The target was a helix-turn-helix type 11 domain-containing protein from Acinetobacter: MKDLHDDKTLDWVGMPKGHVAIFERMLTVLLVIKETPIATNAEVQKVINVSTRTAQRYTSQLESAGYIKRKVCSYSDEHRFFLTDKAKELFKVTL

The starting design was a 75-residue minibinder: SSKKERERRNREMARDFALVFARFLRKIFGPRFRKKSRRKARRVFKDLAIDLFGFSEKTAERGWRIYMRMYEAAQ

Computed backbone of the complex, before any changes:
């Protein structure tokens, strides 16, 4: 069986239909973290109206891609999210 | 015929992604961002496509070009 990754004609058609909604939610998560002074998983979940598990999946994916990082607050056990320099470069697009 | 259907679905998906992306940029930089920062918007679109969905540089560029043709036609 040939590896489909060798096909240079792979395109947008091969994506599951749900990936558009995932893309939108992940971009919204970045905006929440950018605009919210204390961005926790609760704030992310509230804005994108998803389960706690789903919100944690999105923040973990963004962290793995290098767009956010987290700090554990020893006072409350909550994670607080921050944009990395990579993500800040996205928001430096000027008019 | 099946080639035409695949190309149509490809354009539709790329358009949908690009519309989501356009709303994102509009929220950050205001309603006229696309007209004045097109080159940077292209780079941001491609970077997000590559980083979040694993597209190659060429596939991300192809998606951007499909979006721009449809966007220009709608103006």
């Amino acid at each position: 069986m040939k590896d489909l990754h060798d096909d240079k004609t792979l395109d947008w058609v091969g994506m599951p239909k749900g990936h558009v909604a995932i893309f939108e939610r992940m971009l919204t998560v970045l905006l929440v973290i950018k605009e919210t002074p204390i961005a926790t998983n609760a704030e992310v979940q509230k804005v994108i109206n998803v389960s706690t598990r789903t919100a944690q999946r999105y923040t973990s994916q963004l962290e793995s891609a290098g767009y956010i990082k987290r700090k554990v607050c020893s006072y409350s056990d909550e994670h607080r999210f921050f944009l990395t320099d990579k993500a800040k470069e996205l928001f430096k697009v000027t008019l | 015929s099946s080639k035409k259907e695949r190309e149509r679905r490809n354009r539709e998906m790329a358009r949908d992604f690009a519309l989501v992306f356009a709303r994102f940029l509009r929220k950050i930089f205001g309603p006229r961002f696309r007209k004045k920062s097109r080159r940077k918007a292209r780079r941001v679109f491609k970077d997000l496509a590559i980083d979040l969905f694993g597209f190659s540089e060429k596939t991300a560029e192809r998606g951007w070009r499909i979006y721009m043709r449809m966007y220009e036609a709608a103006q």

Of the binder's three helices, the first two made most of the starting interface. They covered a largely hydrophobic target surface that included Trp12, Phe23, Leu27, Leu31, Leu90, Phe91 and Val93, and formed salt bridges with target Glu24 and Lys86. All structures and binding outcomes here were computed, and none was measured. Each mutant was built on and compared with the reference, the best design up to that point.

## Mutant 1: Gly63Ala

Adding Gly63Ala to the binder was predicted to make binding much tighter. In helix 3, glycine had only grazed target Trp12, and alanine made no lasting contact. The binder shifted, bringing its Met13 against target His19 and Phe23 and its Asp16 into a hydrogen bond with His19. Alanine favors helices more than glycine does and may have acted indirectly by steadying the fold. This mutant became the reference.

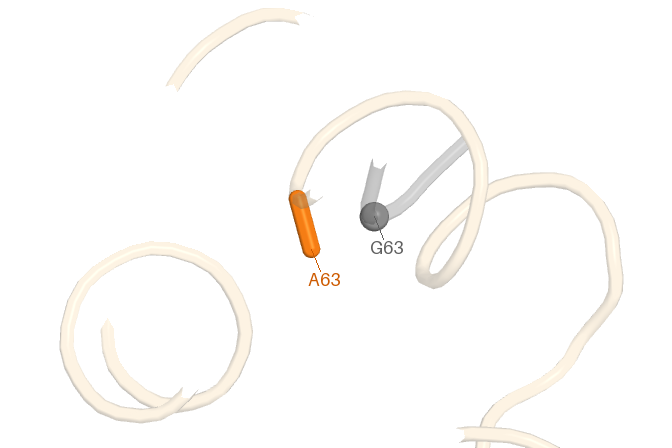
Gly63Ala, with the old residue gray and the new one orange; target residues, otherwise blue, are too distant to appear. The close-ups each come from a single predicted structure, whose polar contacts are dashed; only those that persist from model to model count as bonds in the text.

## Mutant 2: Arg23Asn and Asp51Tyr

In the model, Arg23Asn with Asp51Tyr seemed to hurt binding severely. Binder Arg23 in helix 1 and Asp51 in helix 2 had formed salt bridges with target Glu24 and Lys86, respectively. Losing these charges was a plausible cause, but the mutant could not be placed reliably, and neither mutation was tested alone.

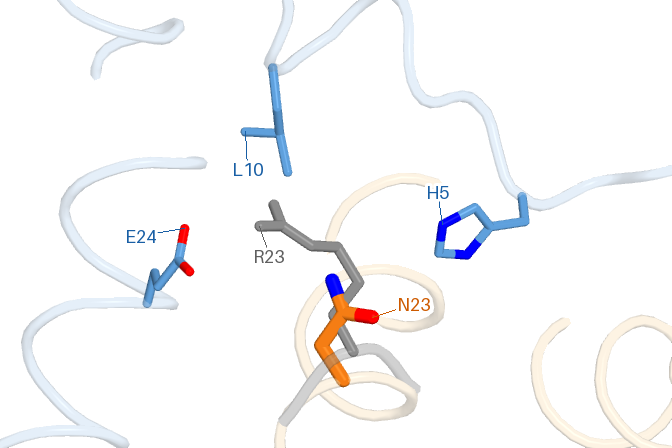
Arg23Asn laid onto the reference pose, with target His5, Leu10 and Glu24.

## Mutant 3: Asp16Glu

Here Asp16Glu sharply lowered predicted binding. In helix 1, aspartate had hydrogen-bonded to target His19, whereas the longer glutamate paired with target Lys17. The pose moved, and binder Met13 lost target His19 and Phe23. The new salt bridge apparently did not make up for the displaced contacts.

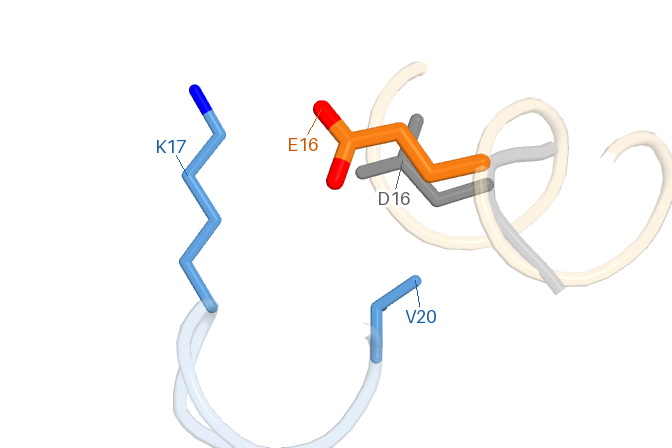
Asp16Glu with target Lys17 and Val20.

## Mutant 4: Arg38Ile and Tyr67Glu

For Arg38Ile with Tyr67Glu, the prediction was weaker binding than the reference. Binder position 38 in helix 2 had no stable contact in either form. Binder Tyr67 in helix 3 had rested against target Leu95, a contact the charged glutamate lacked. That loss may have contributed, although the pose also changed and the mutations were not separated.

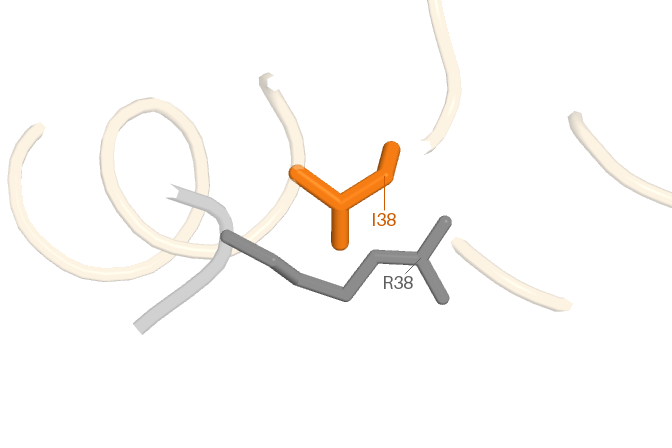
Arg38Ile, with no target residue near enough to draw.

## Mutant 5: Ile28Met and Val44Thr

Owing to Ile28Met and Val44Thr, the modelled complex weakened greatly. Methionine in helix 1 kept isoleucine's partners, target Leu31 and Phe91. In helix 2, valine had touched target Glu89, Leu90 and Val93, while threonine retained only Leu90. A hydroxyl may suit this mostly nonpolar patch poorly, though either mutation could have been responsible.

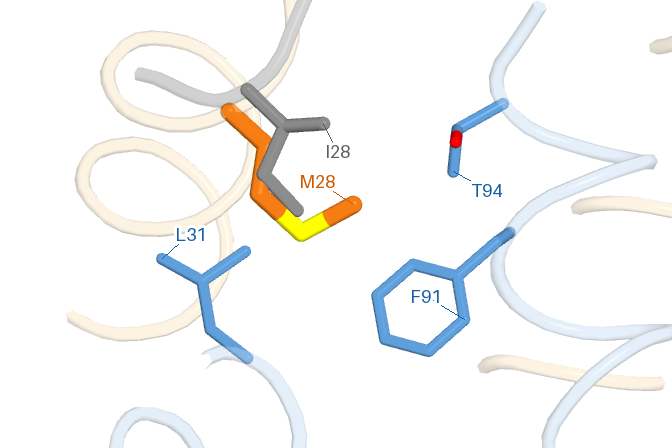
Ile28Met with target Leu31, Phe91 and Thr94.

## Mutant 6: Arg69Tyr

The Arg69Tyr mutant looked, in prediction, like a far worse binder than the reference. Neither residue at this helix 3 position engaged the target steadily, so direct contacts did not explain the result. The binder moved, separating its Met13 from target Phe23 and its Asp16 from target His19.

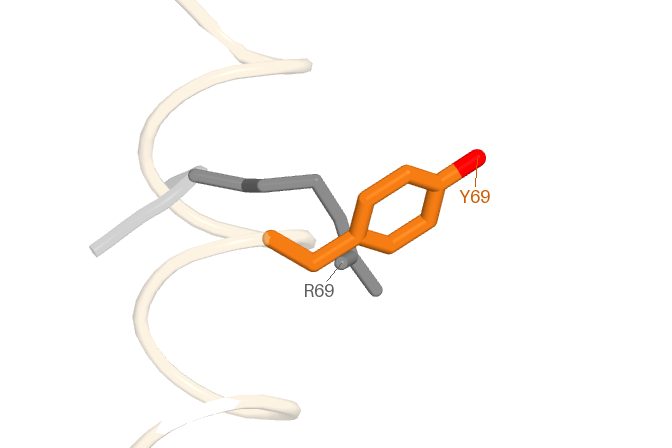
Arg69Tyr, with no target residue within drawing range.

## Mutant 7: Phe21Trp and Leu48Arg

Adding Phe21Trp and Leu48Arg was predicted to make binding much weaker. Binder Phe21 in helix 1 had lain against target Leu90, and binder Leu48 in helix 2 against target Leu27 and Tyr67. No dependable pose emerged for the mutant. A larger ring, a charge amid hydrophobic packing, or both may have disrupted the fit.

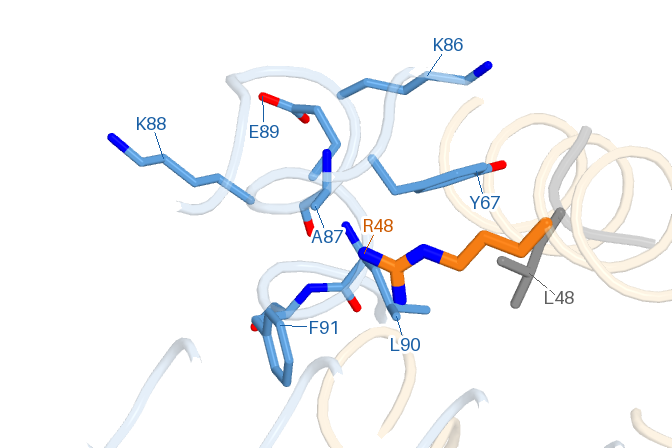
Leu48Arg laid onto the reference pose, with target Tyr67 and Lys86 through Phe91.

## Mutant 8: Phe29Ser

By computation, Phe29Ser seemed to help binding. The phenylalanine in helix 1 had contacted target Phe91, whereas serine had no persistent partner. No new contact explained the gain, but removing the bulky ring may have let the binder settle better as its pose shifted. This mutant became the reference.

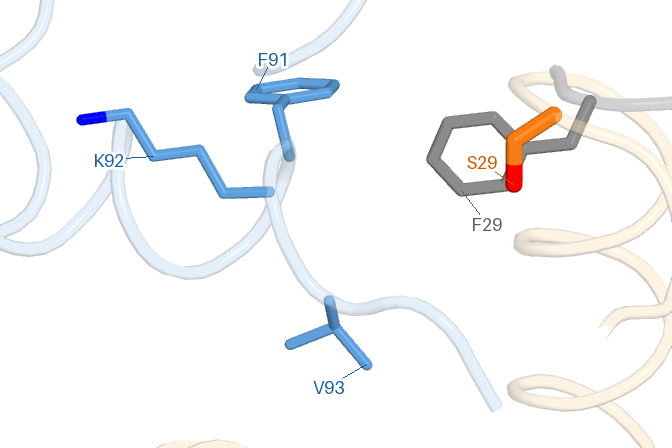
Phe29Ser with target Phe91, Lys92 and Val93.

## Mutant 9: Phe24Ile and Lys35Leu

Here Phe24Ile with Lys35Leu raised predicted binding. In helix 1, phenylalanine had met target Leu27, Leu90 and Phe91, while the smaller isoleucine met Leu27 and Leu31. In the binder's loop, Lys35 had lacked a stable partner, and leucine only brushed target Val93 and Thr94.

As the pose adjusted, binder Leu25 reached target Val93, binder Ile28 reached target Leu90, and binder Lys27 formed a salt bridge with target Glu24. This repacking may explain the gain, which could not be assigned to either mutation. Both were carried into the new reference.

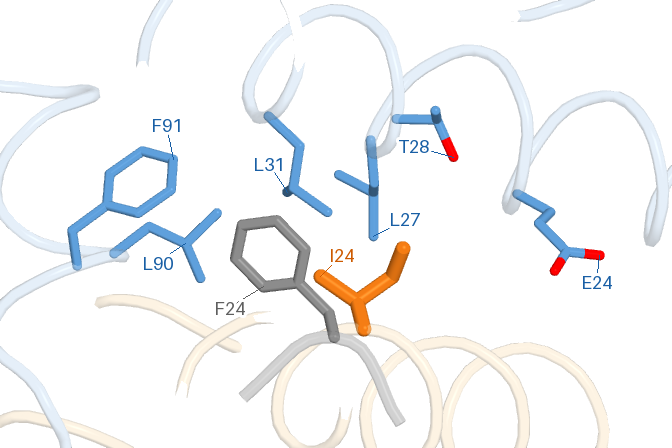
Phe24Ile with target residues including Leu27, Leu31, Leu90 and Phe91.

## Mutant 10: Arg15Leu

For Arg15Leu, predicted binding was essentially unchanged from the reference. Neither side chain at this helix 1 position held a target contact, which probably explains why losing the charge mattered little. The mutation was not kept.

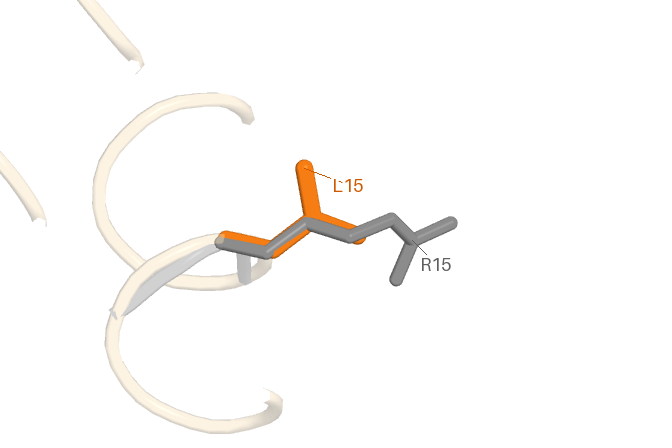
Arg15Leu, with no target residue close enough to show.

## Mutant 11: Met13Gly and Ala73Leu

With Met13Gly and Ala73Leu, the modelled complex stayed about as strong as before. Methionine in helix 1 had contacted target His19 and Phe23, while glycine only skimmed Phe23. Binder position 73 in helix 3 had no regular partner either way. Methionine's packing therefore appeared dispensable, although compensation by Leu73 was not excluded. Neither mutation was kept.

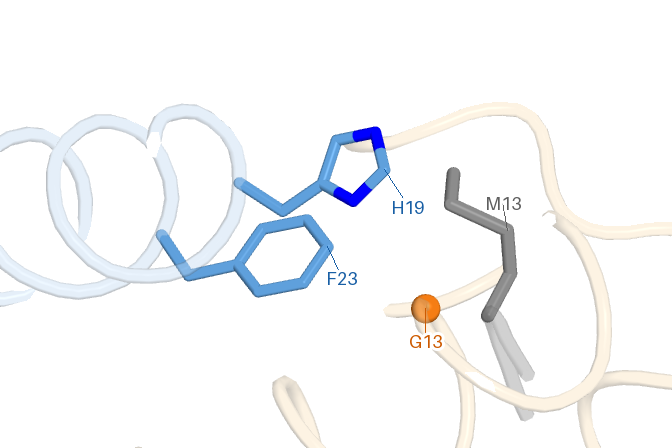
Met13Gly with target His19 and Phe23.

## Mutant 12: Ala41Arg

The Ala41Arg mutant looked like a worse binder than the reference in the model. Alanine in helix 2 had fitted against target Val93, whereas arginine lay against target Lys92. The binder shifted, and its Leu25 lost target Val93 and Thr94. A long, positive side chain beside a lysine probably suited this spot less well than a methyl group.

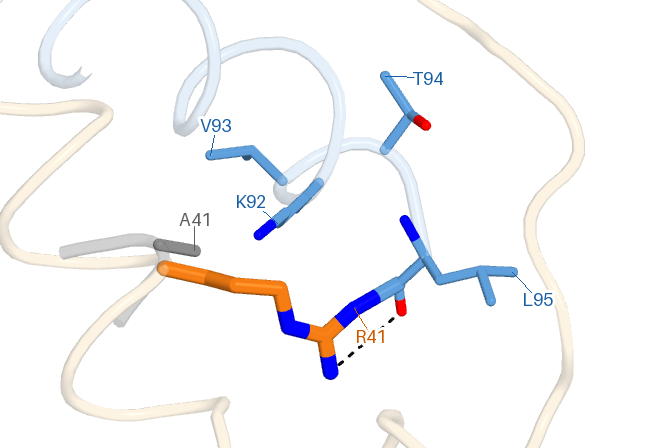
Ala41Arg with target Lys92 through Leu95.

## Mutant 13: Val20Ile and Val44Phe

Adding Val20Ile and Val44Phe to the binder was predicted to weaken binding greatly. Isoleucine in helix 1 kept the same partners, target Val20, Phe23 and Glu24. Phenylalanine in helix 2 retained target Leu90 but exchanged Glu89 and Val93 for Tyr67 and Ala87. Binder Leu25, Lys27 and Ile28 also lost packing, suggesting crowding by the ring, though its effect was not isolated.

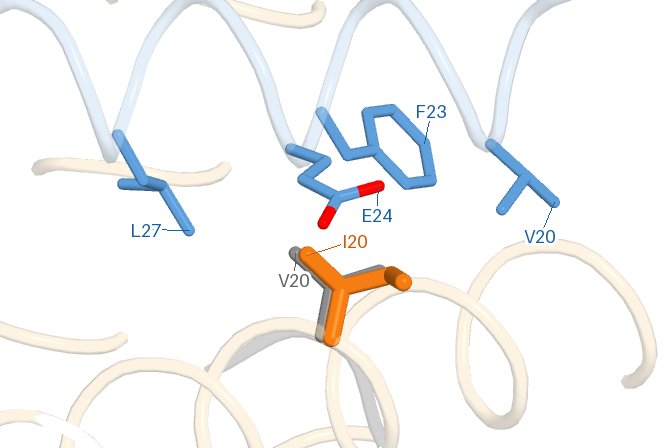
Val20Ile with target Val20, Phe23, Glu24 and Leu27.

## Mutant 14: Arg15Leu and Val44Leu

In the prediction, Arg15Leu with Val44Leu seemed to hurt binding. Arg15Leu again made no stable contact and had been neutral alone, which pointed to Val44Leu. Leucine kept valine's contacts with target Glu89, Leu90 and Val93, but the binder moved, its Phe21 losing Leu90 and its Leu25 losing Val93. Shape, as well as hydrophobicity, apparently mattered here.

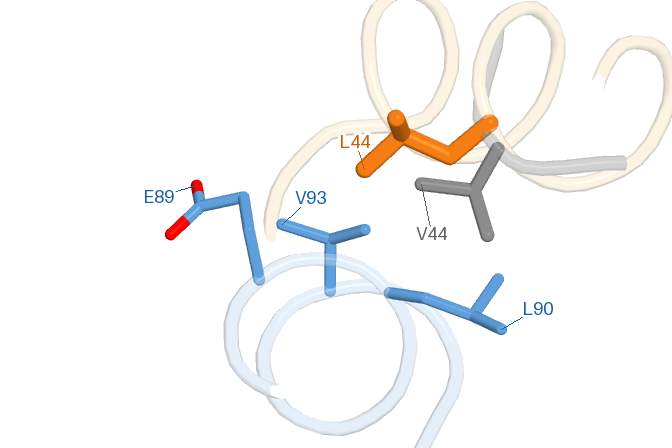
Val44Leu with target Glu89, Leu90 and Val93.

## Mutant 15: Arg6Glu

Here Arg6Glu kept predicted binding about steady. This position early in helix 1 had no lasting target contact with either charge. Binder Ile24 lost its contact with target Leu31 at no evident cost, and the reference was retained.

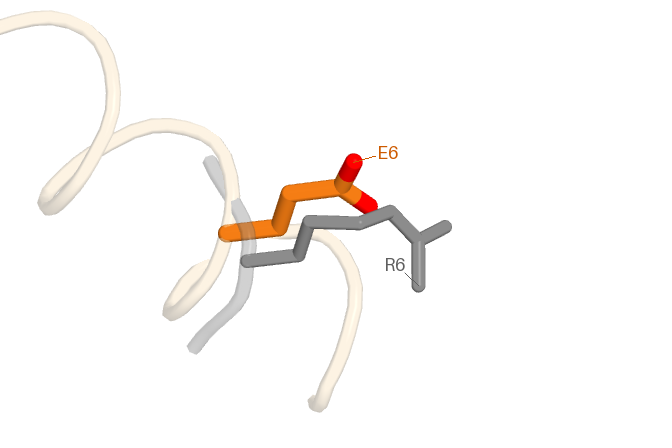
Arg6Glu, with the target too distant to draw.

## Mutant 16: Lys40Arg

For Lys40Arg, computed binding roughly matched the reference, which was retained. Both residues formed a salt bridge from helix 2 to target Glu89, suggesting that either positive side chain served.

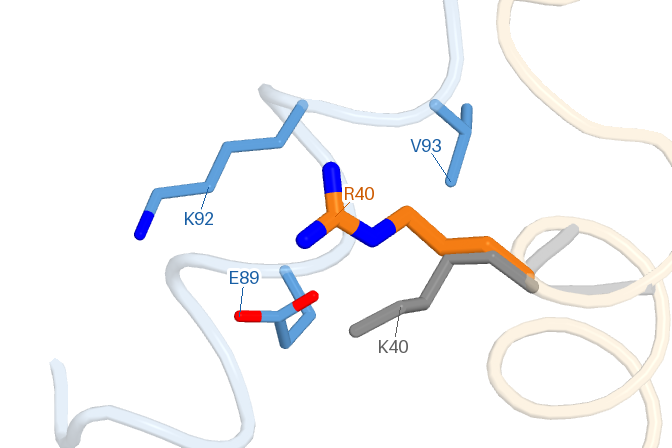
Lys40Arg with target Glu89, Lys92 and Val93.

## Mutant 17: Met13Thr

With Met13Thr, the complex was predicted to remain about as strong as before. The smaller, more polar threonine preserved methionine's contacts with target His19 and Phe23, again suggesting a tolerant position in helix 1. The mutation was not kept.

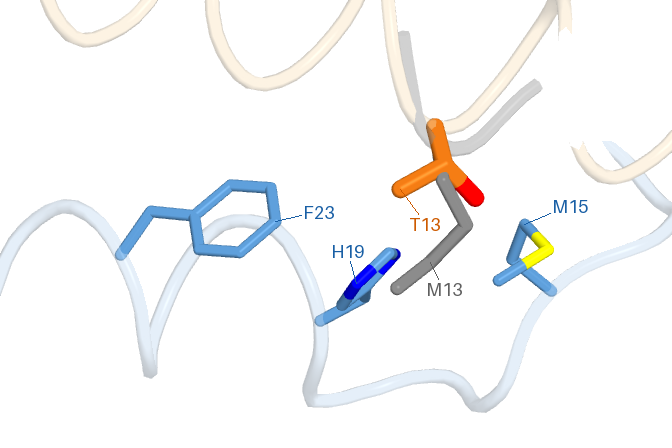
Met13Thr with target Met15, His19 and Phe23.

## Best design and target preferences

The best design was mutant 9, which carried Phe24Ile, Phe29Ser, Lys35Leu and Gly63Ala and was predicted to bind far better than the start, with a confidently modelled interface.

Its sequence was: SSKKERERRNREMARDFALVFARILRKISGPRFRLKSRRKARRVFKDLAIDLFGFSEKTAERAWRIYMRMYEAAQ

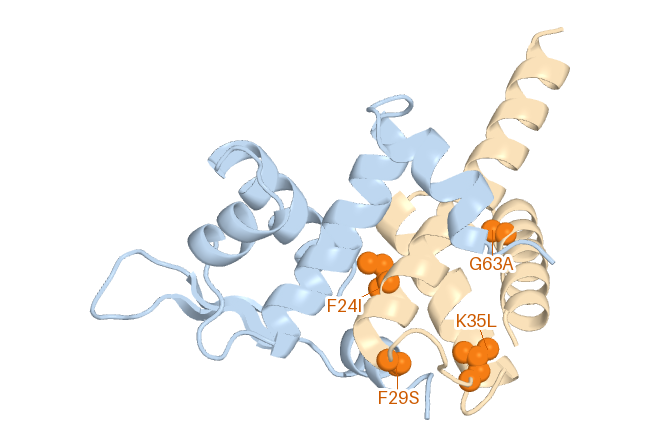
The final complex, with the target pale blue, the binder pale orange and side chains that differ from the start as orange spheres.

The predictions favored a closely fitted hydrophobic face on helices 1 and 2. Binder Phe17, Val20, Leu52 and Phe53 covered the patch around target Phe23 and Met26. Binder Phe21, Ile24, Leu25, Ile28 and Leu48 covered target Leu27, Leu31, Leu90, Phe91 and Val93. Compact side chains were preferred near the target's C-terminal end: alanine at binder position 41, valine at 44 and serine at 29, which hydrogen-bonded to target Thr94 in the best design. Away from the main interface, alanine was strongly favored over glycine at binder position 63.

The favored design also matched the surrounding charges, pairing its Arg23 and Lys27 with target Glu24, its Asp51 with target Lys86, and its Lys40 with target Glu89, where arginine served about equally. Binder positions 6, 13 and 15 tolerated the replacements tried.

The predictions argued against Asp16Glu, Ala41Arg, Arg69Tyr and replacing binder Val44, although that position was only changed alongside others. They also disfavored removing the charges at binder positions 23 and 51 together, combining Phe21Trp with Leu48Arg, and combining Arg38Ile with Tyr67Glu. Overall, they favored close nonpolar fit and complementary charge over added bulk.